Cx9C motif-containing protein 4, a mitochondrial protein from Torulaspora, poses a problem of mixed chemistry. Its small helical surface sets greasy side chains beside amides, charges and exposed loop backbone. A binder has to cover the oily parts without leaving polar groups stranded away from water.

Our binder is a 116-residue nanobody, with three binding loops, CDR1 to CDR3, on a supporting framework. None of these designs has been made or tested, so structures and outcomes alike are predictions.

The target sequence: MSDPCKPEACAIQNCLISSDYKESKCQDLVDQLYRCCDKFYKEDGKENKSPCCPKPDLLALKMKQRGL

The starting design: EVQLVESGGGQVETGGSLRLSCQASGSDDTIFMEAWFRQRPGKEREFVATIRGADGSLTYGSSVKGRFTISRDNAKSTVYLQMNSLKPEDTAVYYCYALSSGLFSWGQGTQVTVSS

This is the structural model for those sequences.
């Protein structure tokens, strides 16, 4: 099955390339990835794993730190 | 988090070669992209080379095309930069960079000095 958050992960990569790797310009896309990953982990009845997402504990920490 | 450690820098004569290494550790999350940057004295940091994790596609900066080769050893979690036909203009601190799951990581840098 395709990773549902791969488009969000790819968007960050594309943003870095287009902004000459200015991470500050890509922060909204990081937030979008984290929201996608949060939804992915909360899907009913699954032990979800995604290479595009931080592990659940790290994701929760990063989302808290960013006010998400 | 991914931690990056560069090595292999040093002093070399014009026309010589060096191989830089960047070892990734601290996370088993997928690395989407690894890259090398450099900062020459008095200049802004500039892109050198990148390798994309999934398909291995490569991109090089125009100033290093044909002379530098980026490669990856997945078993060692290490990315290399083979630098051939070195010029004094290649003197810089070289930095490893990685993008994983929304996380940006930079190494501390390794000095390369190319003497005339």
């Amino acid at each position: 099955m395709s990773d549902p958050c791969k488009p969000e992960a790819c968007a960050i990569q594309n943003c870095l390339i287009s902004s000459d790797y200015k991470e500050s310009k890509c922060q909204d896309l990081v937030d979008q990835l984290y929201r996608c990953c949060d939804k992915f982990y909360k899907e009913d009845g699954k032990e979800n794993k995604s290479p595009c997402c931080p592990k659940p504990d790290l994701l929760a920490l990063k989302m808290k730190q960013r006010g998400l | 988090e991914v931690q990056l450690v560069e090595s292999g820098g040093g002093q070399v004569e014009t026309g010589g070669s060096l191989r830089l290494s960047c070892q990734a550790s601290g996370s088993d999350d997928t690395i989407f992209m690894e890259a090398w940057f450099r900062q020459r004295p008095g200049k802004e940091r500039e892109f050198v080379a990148t390798i994309r994790g999934a398909d291995g596609s490569l991109t090089y900066g125009s100033s290093v095309k044909g002379r530098f080769t980026i490669s990856r050893d997945n078993a060692k979690s290490t990315v290399y930069l083979q630098m051939n036909s070195l010029k004094p203009e290649d003197t810089a601190v070289y930095y490893c960079y990685a993008l994983s799951s929304g996380l940006f990581s930079w190494g501390q840098g390794t000095q390369v000095t190319v003497s005339s």

Numbering runs sequentially along each chain, with no antibody scheme, and residues are the binder's unless marked as the target's. At the start, CDR1 and CDR3 meet the target loop from P51 to K55, CDR3 also lies against the helices, and framework residues F37 and F47 rest on target Y21. Each candidate mutates the working design, the best so far, and is judged against it.

## Candidate 1: CDR1 and CDR2

Is the D28Y, F32S, R52Q variant expected to keep, gain or lose binding?

Result: Likely to keep it. Position 28 gives up its salt bridge to target K55, and serine loses the phenylalanine's packing against target A9 and C52. Q52 hydrogen-bonds to target Q13, where arginine only packed, which may compensate. The working design stays.

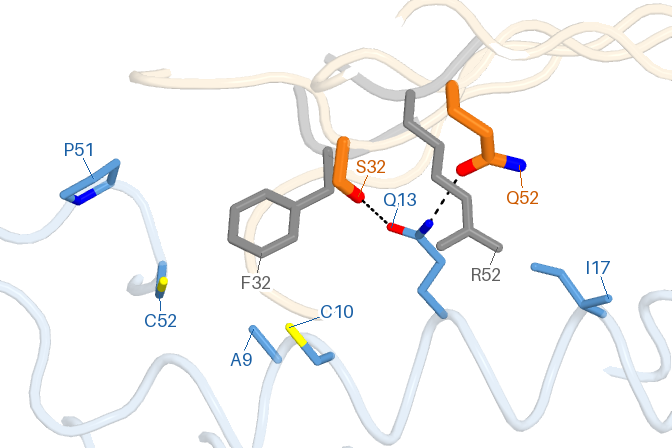
F32S and R52Q near target A9, Q13 and C52, with old side chains gray, new ones orange and target residues blue. Each close-up shows one of several predicted models, with close polar atoms joined by dashes; only those that persist from model to model count as bonds in the text.

## Candidate 2: CDR3

True or false: Y97F, S101D and G102P together would favor binding.

Result: False; predicted binding falls sharply, and no reliable pose emerges. The original residues hydrogen-bond to target E23, the target loop backbone and target Y34, respectively. Phenylalanine lacks the hydroxyl, aspartate adds charge and proline restricts the backbone, so any could be responsible.

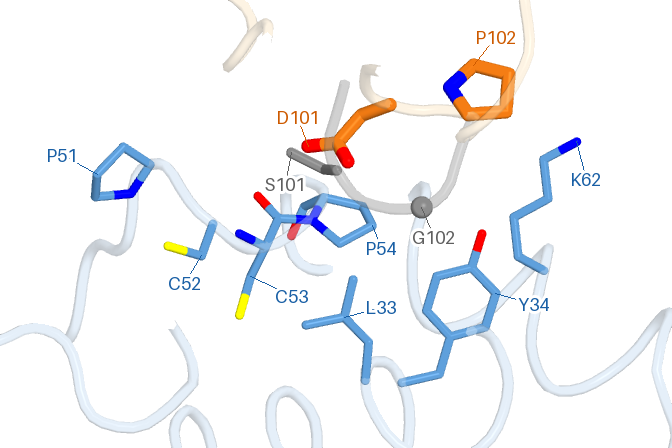
S101D and G102P, overlaid on the earlier pose, near target Y34 and P51 to P54.

## Candidate 3: CDR3

What are S101W, G102L and F104K likely to do to binding?

Result: Likely diminish it. The binder's placement becomes uncertain. Two small residues turn bulky, and a charge replaces the ring that lay against target I12, L16, E23 and V30, plausibly a poor trade in mostly greasy surroundings.

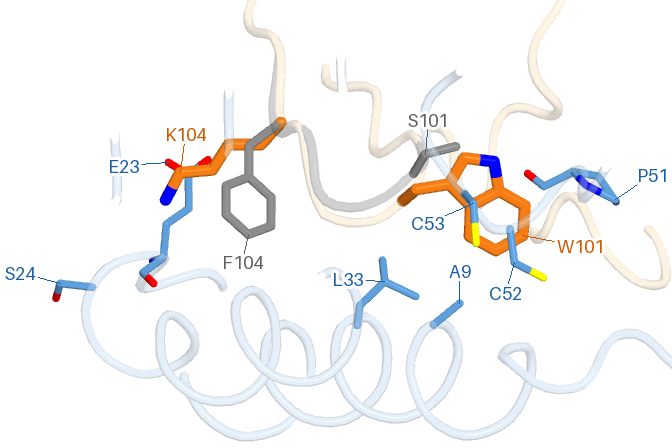
S101W and F104K, overlaid on the earlier pose, near target E23, L33 and C52.

## Candidate 4: CDR1 and CDR3

Are F32V, M33I and G102V bad news for binding?

Result: Yes, predicted binding suffers. F32 had covered target A9 and C52, and M33 target Q13 and Y21. All three replacements branch close to the backbone and may fit awkwardly, but there is no dependable pose to check.

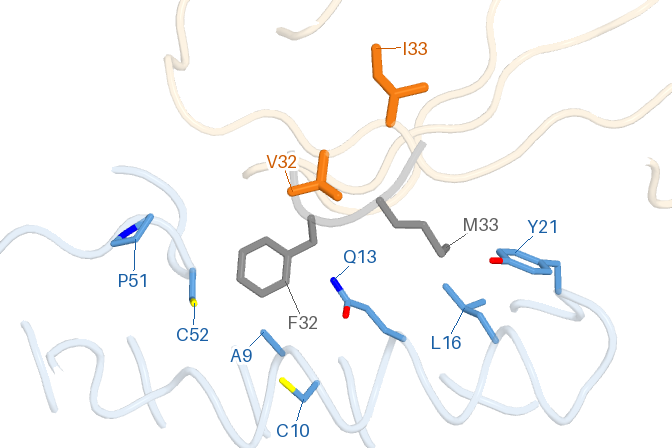
F32V and M33I near target A9, Q13, Y21 and C52.

## Candidate 5: CDR1

Should we expect D29L to keep, gain or lose binding?

Result: Likely to gain it. Aspartate only grazes the target, whereas leucine settles against target L58, probably a better match for that hydrocarbon side chain. The G53 backbone also gains a hydrogen bond to target Q13, and the backbone bond to target Y34 passes from G102 to S101. D29L joins the working design.

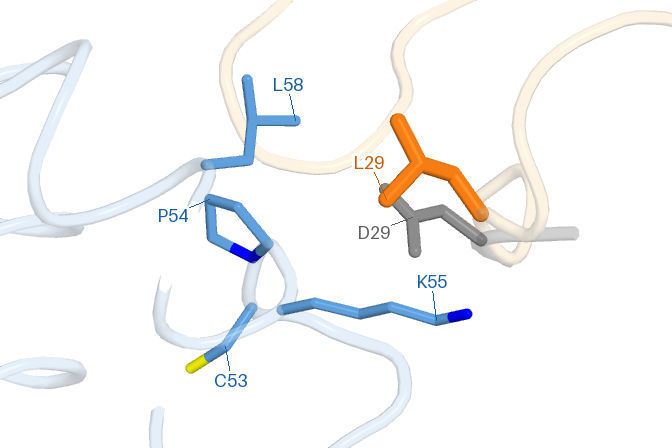
D29L near target P54, K55 and L58.

## Candidate 6: all three loops

True or false: M33L, A54E and S101N would favor binding.

Result: False; they are predicted to disfavor it. Binder L33 adds contact with target I17 and Y21, E54 pairs with target K6, and N101 keeps serine's contacts. Losses elsewhere may outweigh this: D28 parts from target K55, L29 from target L58, and G53 from target Q13.

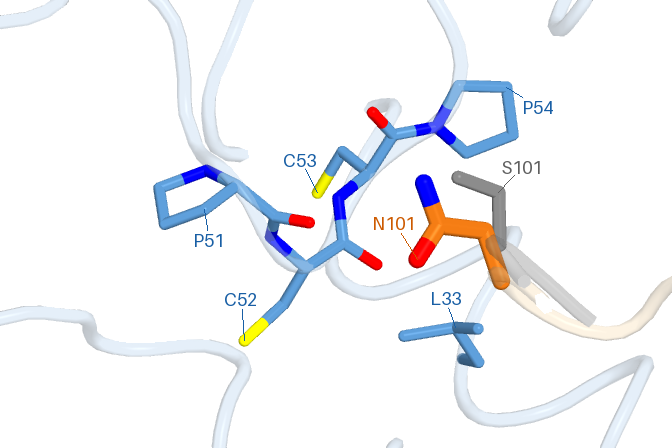
S101N near target L33 and P51 to P54.

## Candidate 7: CDR2 and CDR3

How are R52K, G53A and L99Q likely to affect binding?

Result: Likely weaken it. Lysine preserves the hydrogen bond to target N14, but all three positions lose touch with target Q13. Q99 also puts a polar amide against greasy target I12 and L16, a possible further cost.

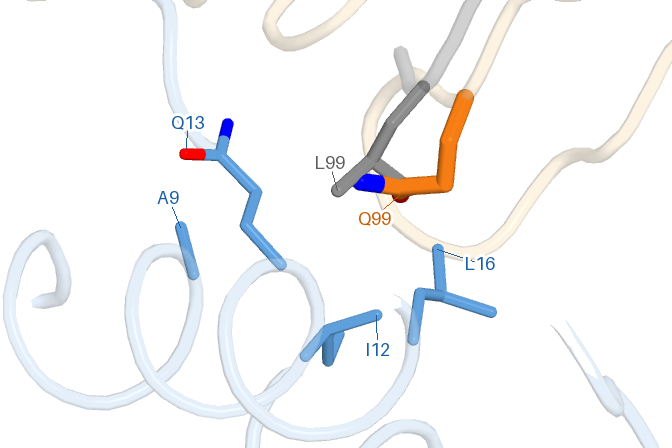
L99Q near target I12, Q13 and L16.

## Candidate 8: CDR3

Is S101N on its own bad news for binding?

Result: Yes, modelled binding drops. Asparagine still lies against target C53 and P54, but serine's hydrogen bond to the target C53 backbone disappears, and L29 leaves target L58. The longer side chain may not seat well in this version of the loop.

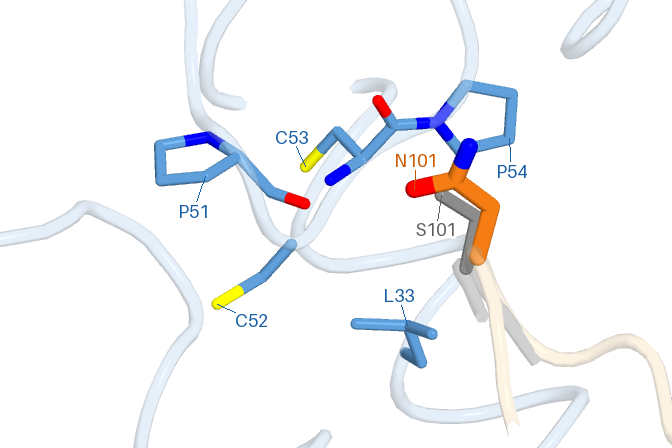
S101N beside target C52, C53 and P54.

## Candidate 9: CDR2 and CDR3

Would R52S, A54T and L103K keep, gain or lose binding?

Result: Likely to lose a great deal, with no trustworthy pose. Serine probably cannot match arginine's reach to target Q13 and N14, and lysine brings a like charge to where L103 touched target K62. A54 had little contact to lose.

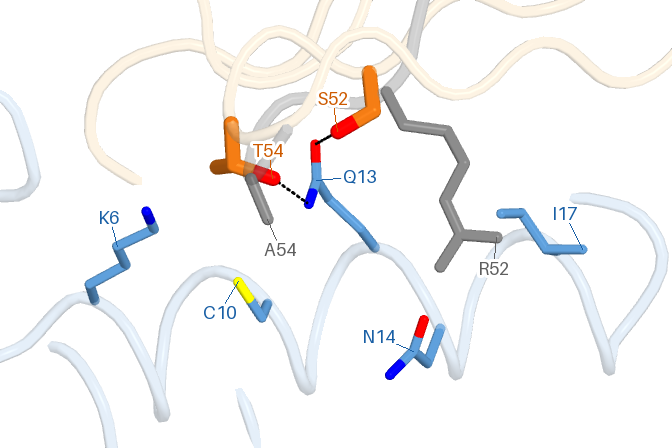
A54T and R52S near target K6, Q13 and N14.

## Candidate 10: CDR2 and CDR3

True or false: R52D, L99V and L103V would favor binding.

Result: False; computed binding is far weaker. D52 hydrogen-bonds to target Q13 instead of N14. V99 touches target L16 in place of I12 and Q13, and V103 only brushes target K62. Valine is greasy like leucine, but may be too short to fill the same space.

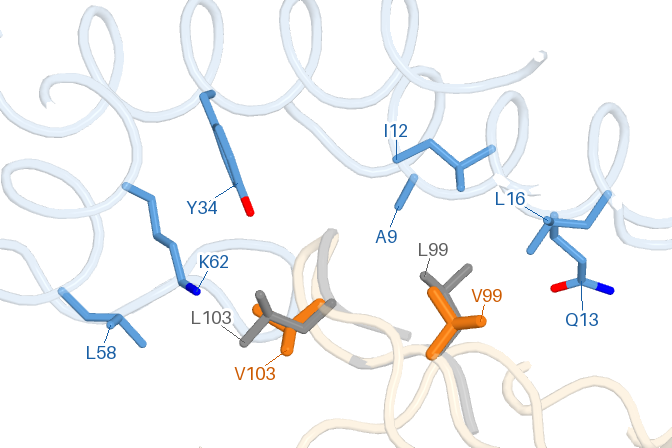
L99V and L103V near target I12, L16 and K62.

## Candidate 11: CDR1 and CDR3

What should M33L, S101N and L103G do to binding?

Result: Likely enhance it. Position 33 moves from target Q13 to the greasier I17, and N101 hydrogen-bonds to the backbone of target P51 as well as C53. G103 gives up the packing against target K62, while T30 and T50 gain hydrogen bonds to target P51 and Y21, respectively.

S101N fares worse alone, and also with M33L and A54E, so glycine may give the loop freedom to accommodate it. L103G is never tried alone, however. All three mutations carry forward.

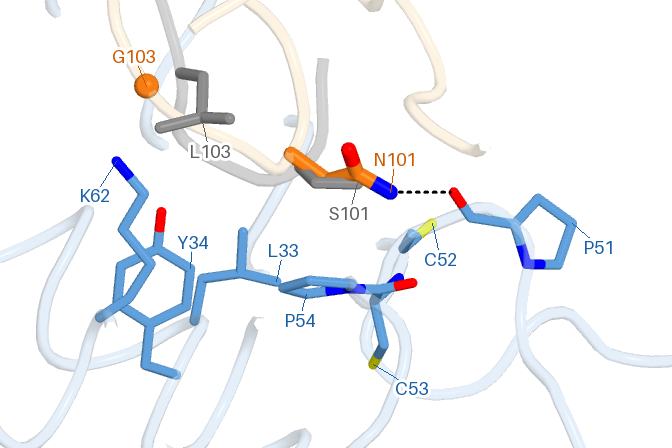
S101N and L103G near target Y34, P51, C53 and K62.

## Candidate 12: CDR3

Does Y97Q spell trouble for binding?

Result: Yes, predicted binding suffers badly. Glutamine keeps the hydrogen bond to target E23 but loses the ring's packing against target L16 and Y21, and binder L33 and T50 lose contacts too. The hydrogen bond alone appears insufficient without the aromatic surface.

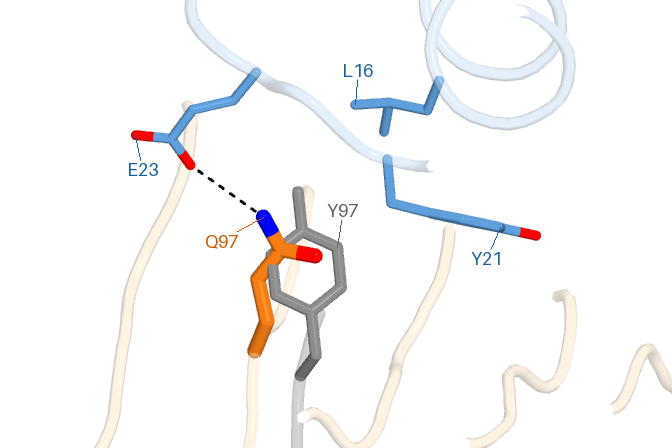
Y97Q near target L16, Y21 and E23.

## Candidate 13: CDR1 and CDR3

With L29H, T30S and Y97I, is binding expected to hold, rise or fall?

Result: Likely to fall steeply, with no convincing pose. L29 by now only skims target L58, while T30 packs against and bonds to target P51. Losing the Y97 ring again is a plausible cause, though the other mutations may contribute.

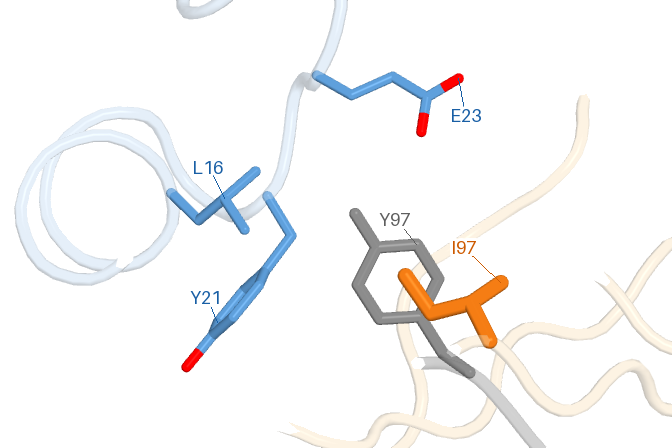
Y97I near target L16, Y21 and E23.

## Candidate 14: CDR2

True or false: A54E alone would favor binding.

Result: False; predicted binding is about the same. Alanine has no stable contact, and glutamate forms a salt bridge with target K6. Surface charge pairs often barely repay the cost of shedding water, which may apply here. The working design is unchanged.

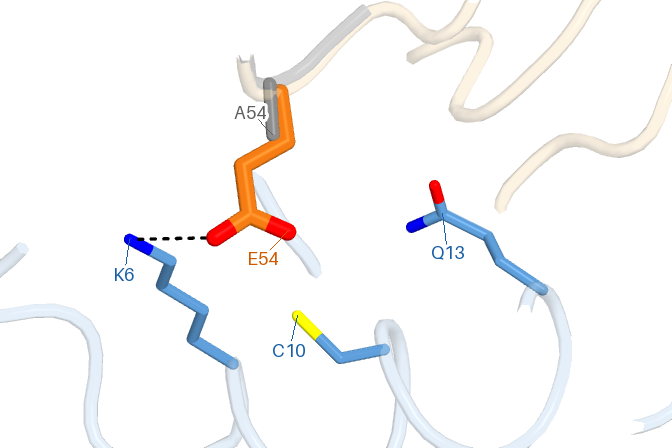
A54E near target K6, C10 and Q13.

## Candidate 15: CDR2 and CDR3

What are T50I, Y97R and L99Y likely to do to binding?

Result: Likely diminish it greatly. I50 touches target Y21 without threonine's hydrogen bond. R97 forms a salt bridge with target E23 but abandons target L16 and Y21, while Y99 shifts from target I12 and Q13 toward E23. The new polar contacts seem poor compensation for the lost packing.

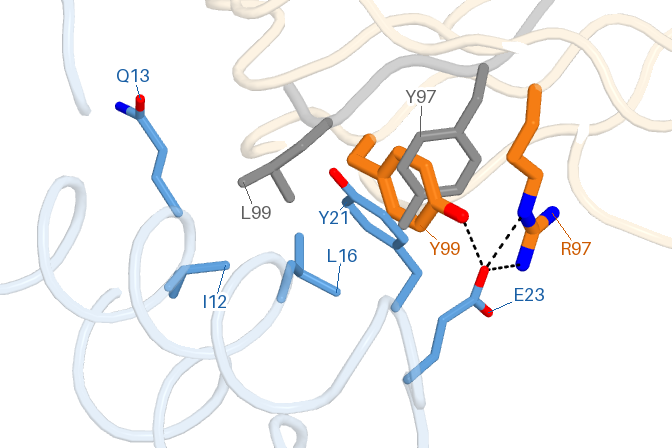
L99Y and Y97R near target I12, L16, Y21 and E23.

## Candidate 16: CDR2

Are G53I, A54E and L58T bad news for binding?

Result: No, good news: predicted binding rises. E54 again pairs with target K6, while binder positions 53 and 58 make no lasting target contact before or after. Since A54E alone is neutral, the gain seems to need at least one of its companions, but the contacts do not explain how. All three enter the working design.

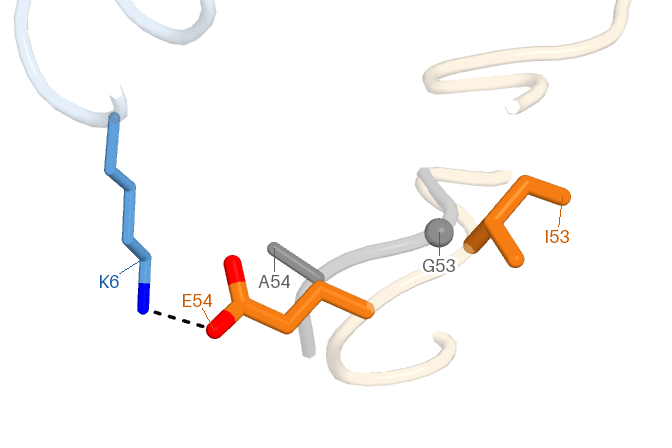
A54E and G53I with target K6.

## Candidate 17: CDR1 and CDR3

Is the F32Y, L33T, L99Y variant expected to keep, gain or lose binding?

Result: Likely to lose heavily. Each new hydroxyl-bearing residue makes a hydrogen bond, yet position 32 stops packing against target A9, Q13 and L33, and position 33 leaves target I17. Y99 retains leucine's partners, but T30, R52 and N101 each lose a hydrogen bond. The added polarity and altered shapes may disturb the wider fit.

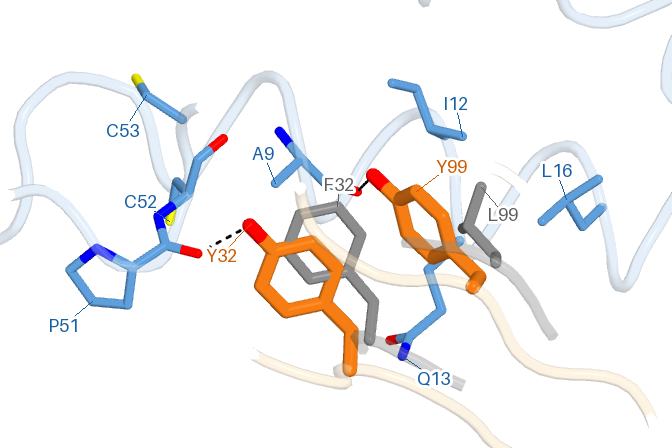
F32Y and L99Y near target A9, Q13, P51 and C52.

## Candidate 18: CDR2 and CDR3

True or false: R52H, E54Y and L99H would favor binding.

Result: False; they are predicted to disfavor it strongly. Packing contacts replace both R52's hydrogen bond to target N14 and E54's salt bridge to target K6. H99 loses target Q13 and sets a polar ring against target I12 and L16, probably a poorer match than leucine.

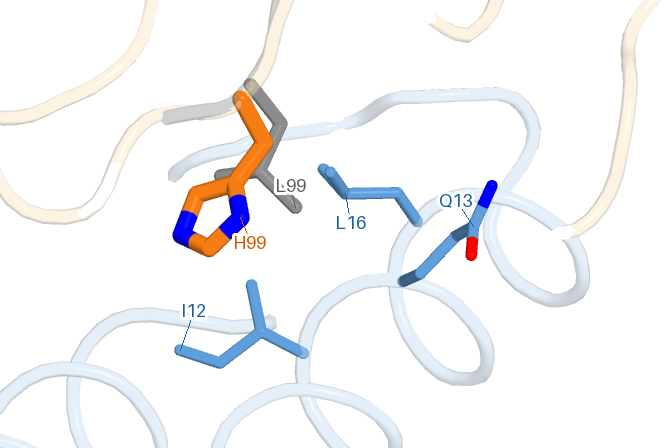
L99H near target I12, Q13 and L16.

## What this target wants

The best design is candidate 16, carrying D29L, M33L, G53I, A54E, L58T, S101N and L103G. It is predicted to bind far better than the start, with a confidently modelled interface.

Its sequence: EVQLVESGGGQVETGGSLRLSCQASGSDLTIFLEAWFRQRPGKEREFVATIRIEDGSTTYGSSVKGRFTISRDNAKSTVYLQMNSLKPEDTAVYYCYALSNGGFSWGQGTQVTVSS

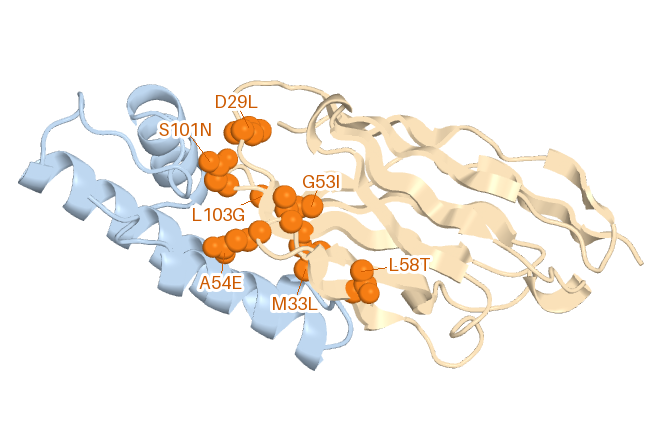
The final complex, with the target pale blue, the binder pale orange and side chains that differ from the start as orange spheres.

The predictions favor a hydrophobic center over target I12, L16, Y21 and V30, supplied by Y97, L99, F104 and framework F37 and F47. The clearest case is Y97, whose ring covers target L16 and Y21 while it hydrogen-bonds, along with W106, to target E23. Leucine looks best at 99, though its replacements always come with other mutations. In CDR1, leucine is favored over aspartate at 29, and greasy F32 and L33 extend the packing, although one candidate loses F32 at no net cost.

Around that center, the predictions favor polar residues that reach specific partners: T30 and N101 for the target loop backbone, T50 for target Y21, and R52 for target N14. Asparagine at 101 is part of a gain only alongside M33L and L103G. The acidic D28 and E54 pair with target lysines, but neither seems decisive alone.

The changes to avoid, by these predictions, are removing the ring at 97, adding charge to the greasy center, and trading packing for extra hydrogen bonds. Glycine is also the safer choice at 102, since every combination that replaces it loses a reliable pose.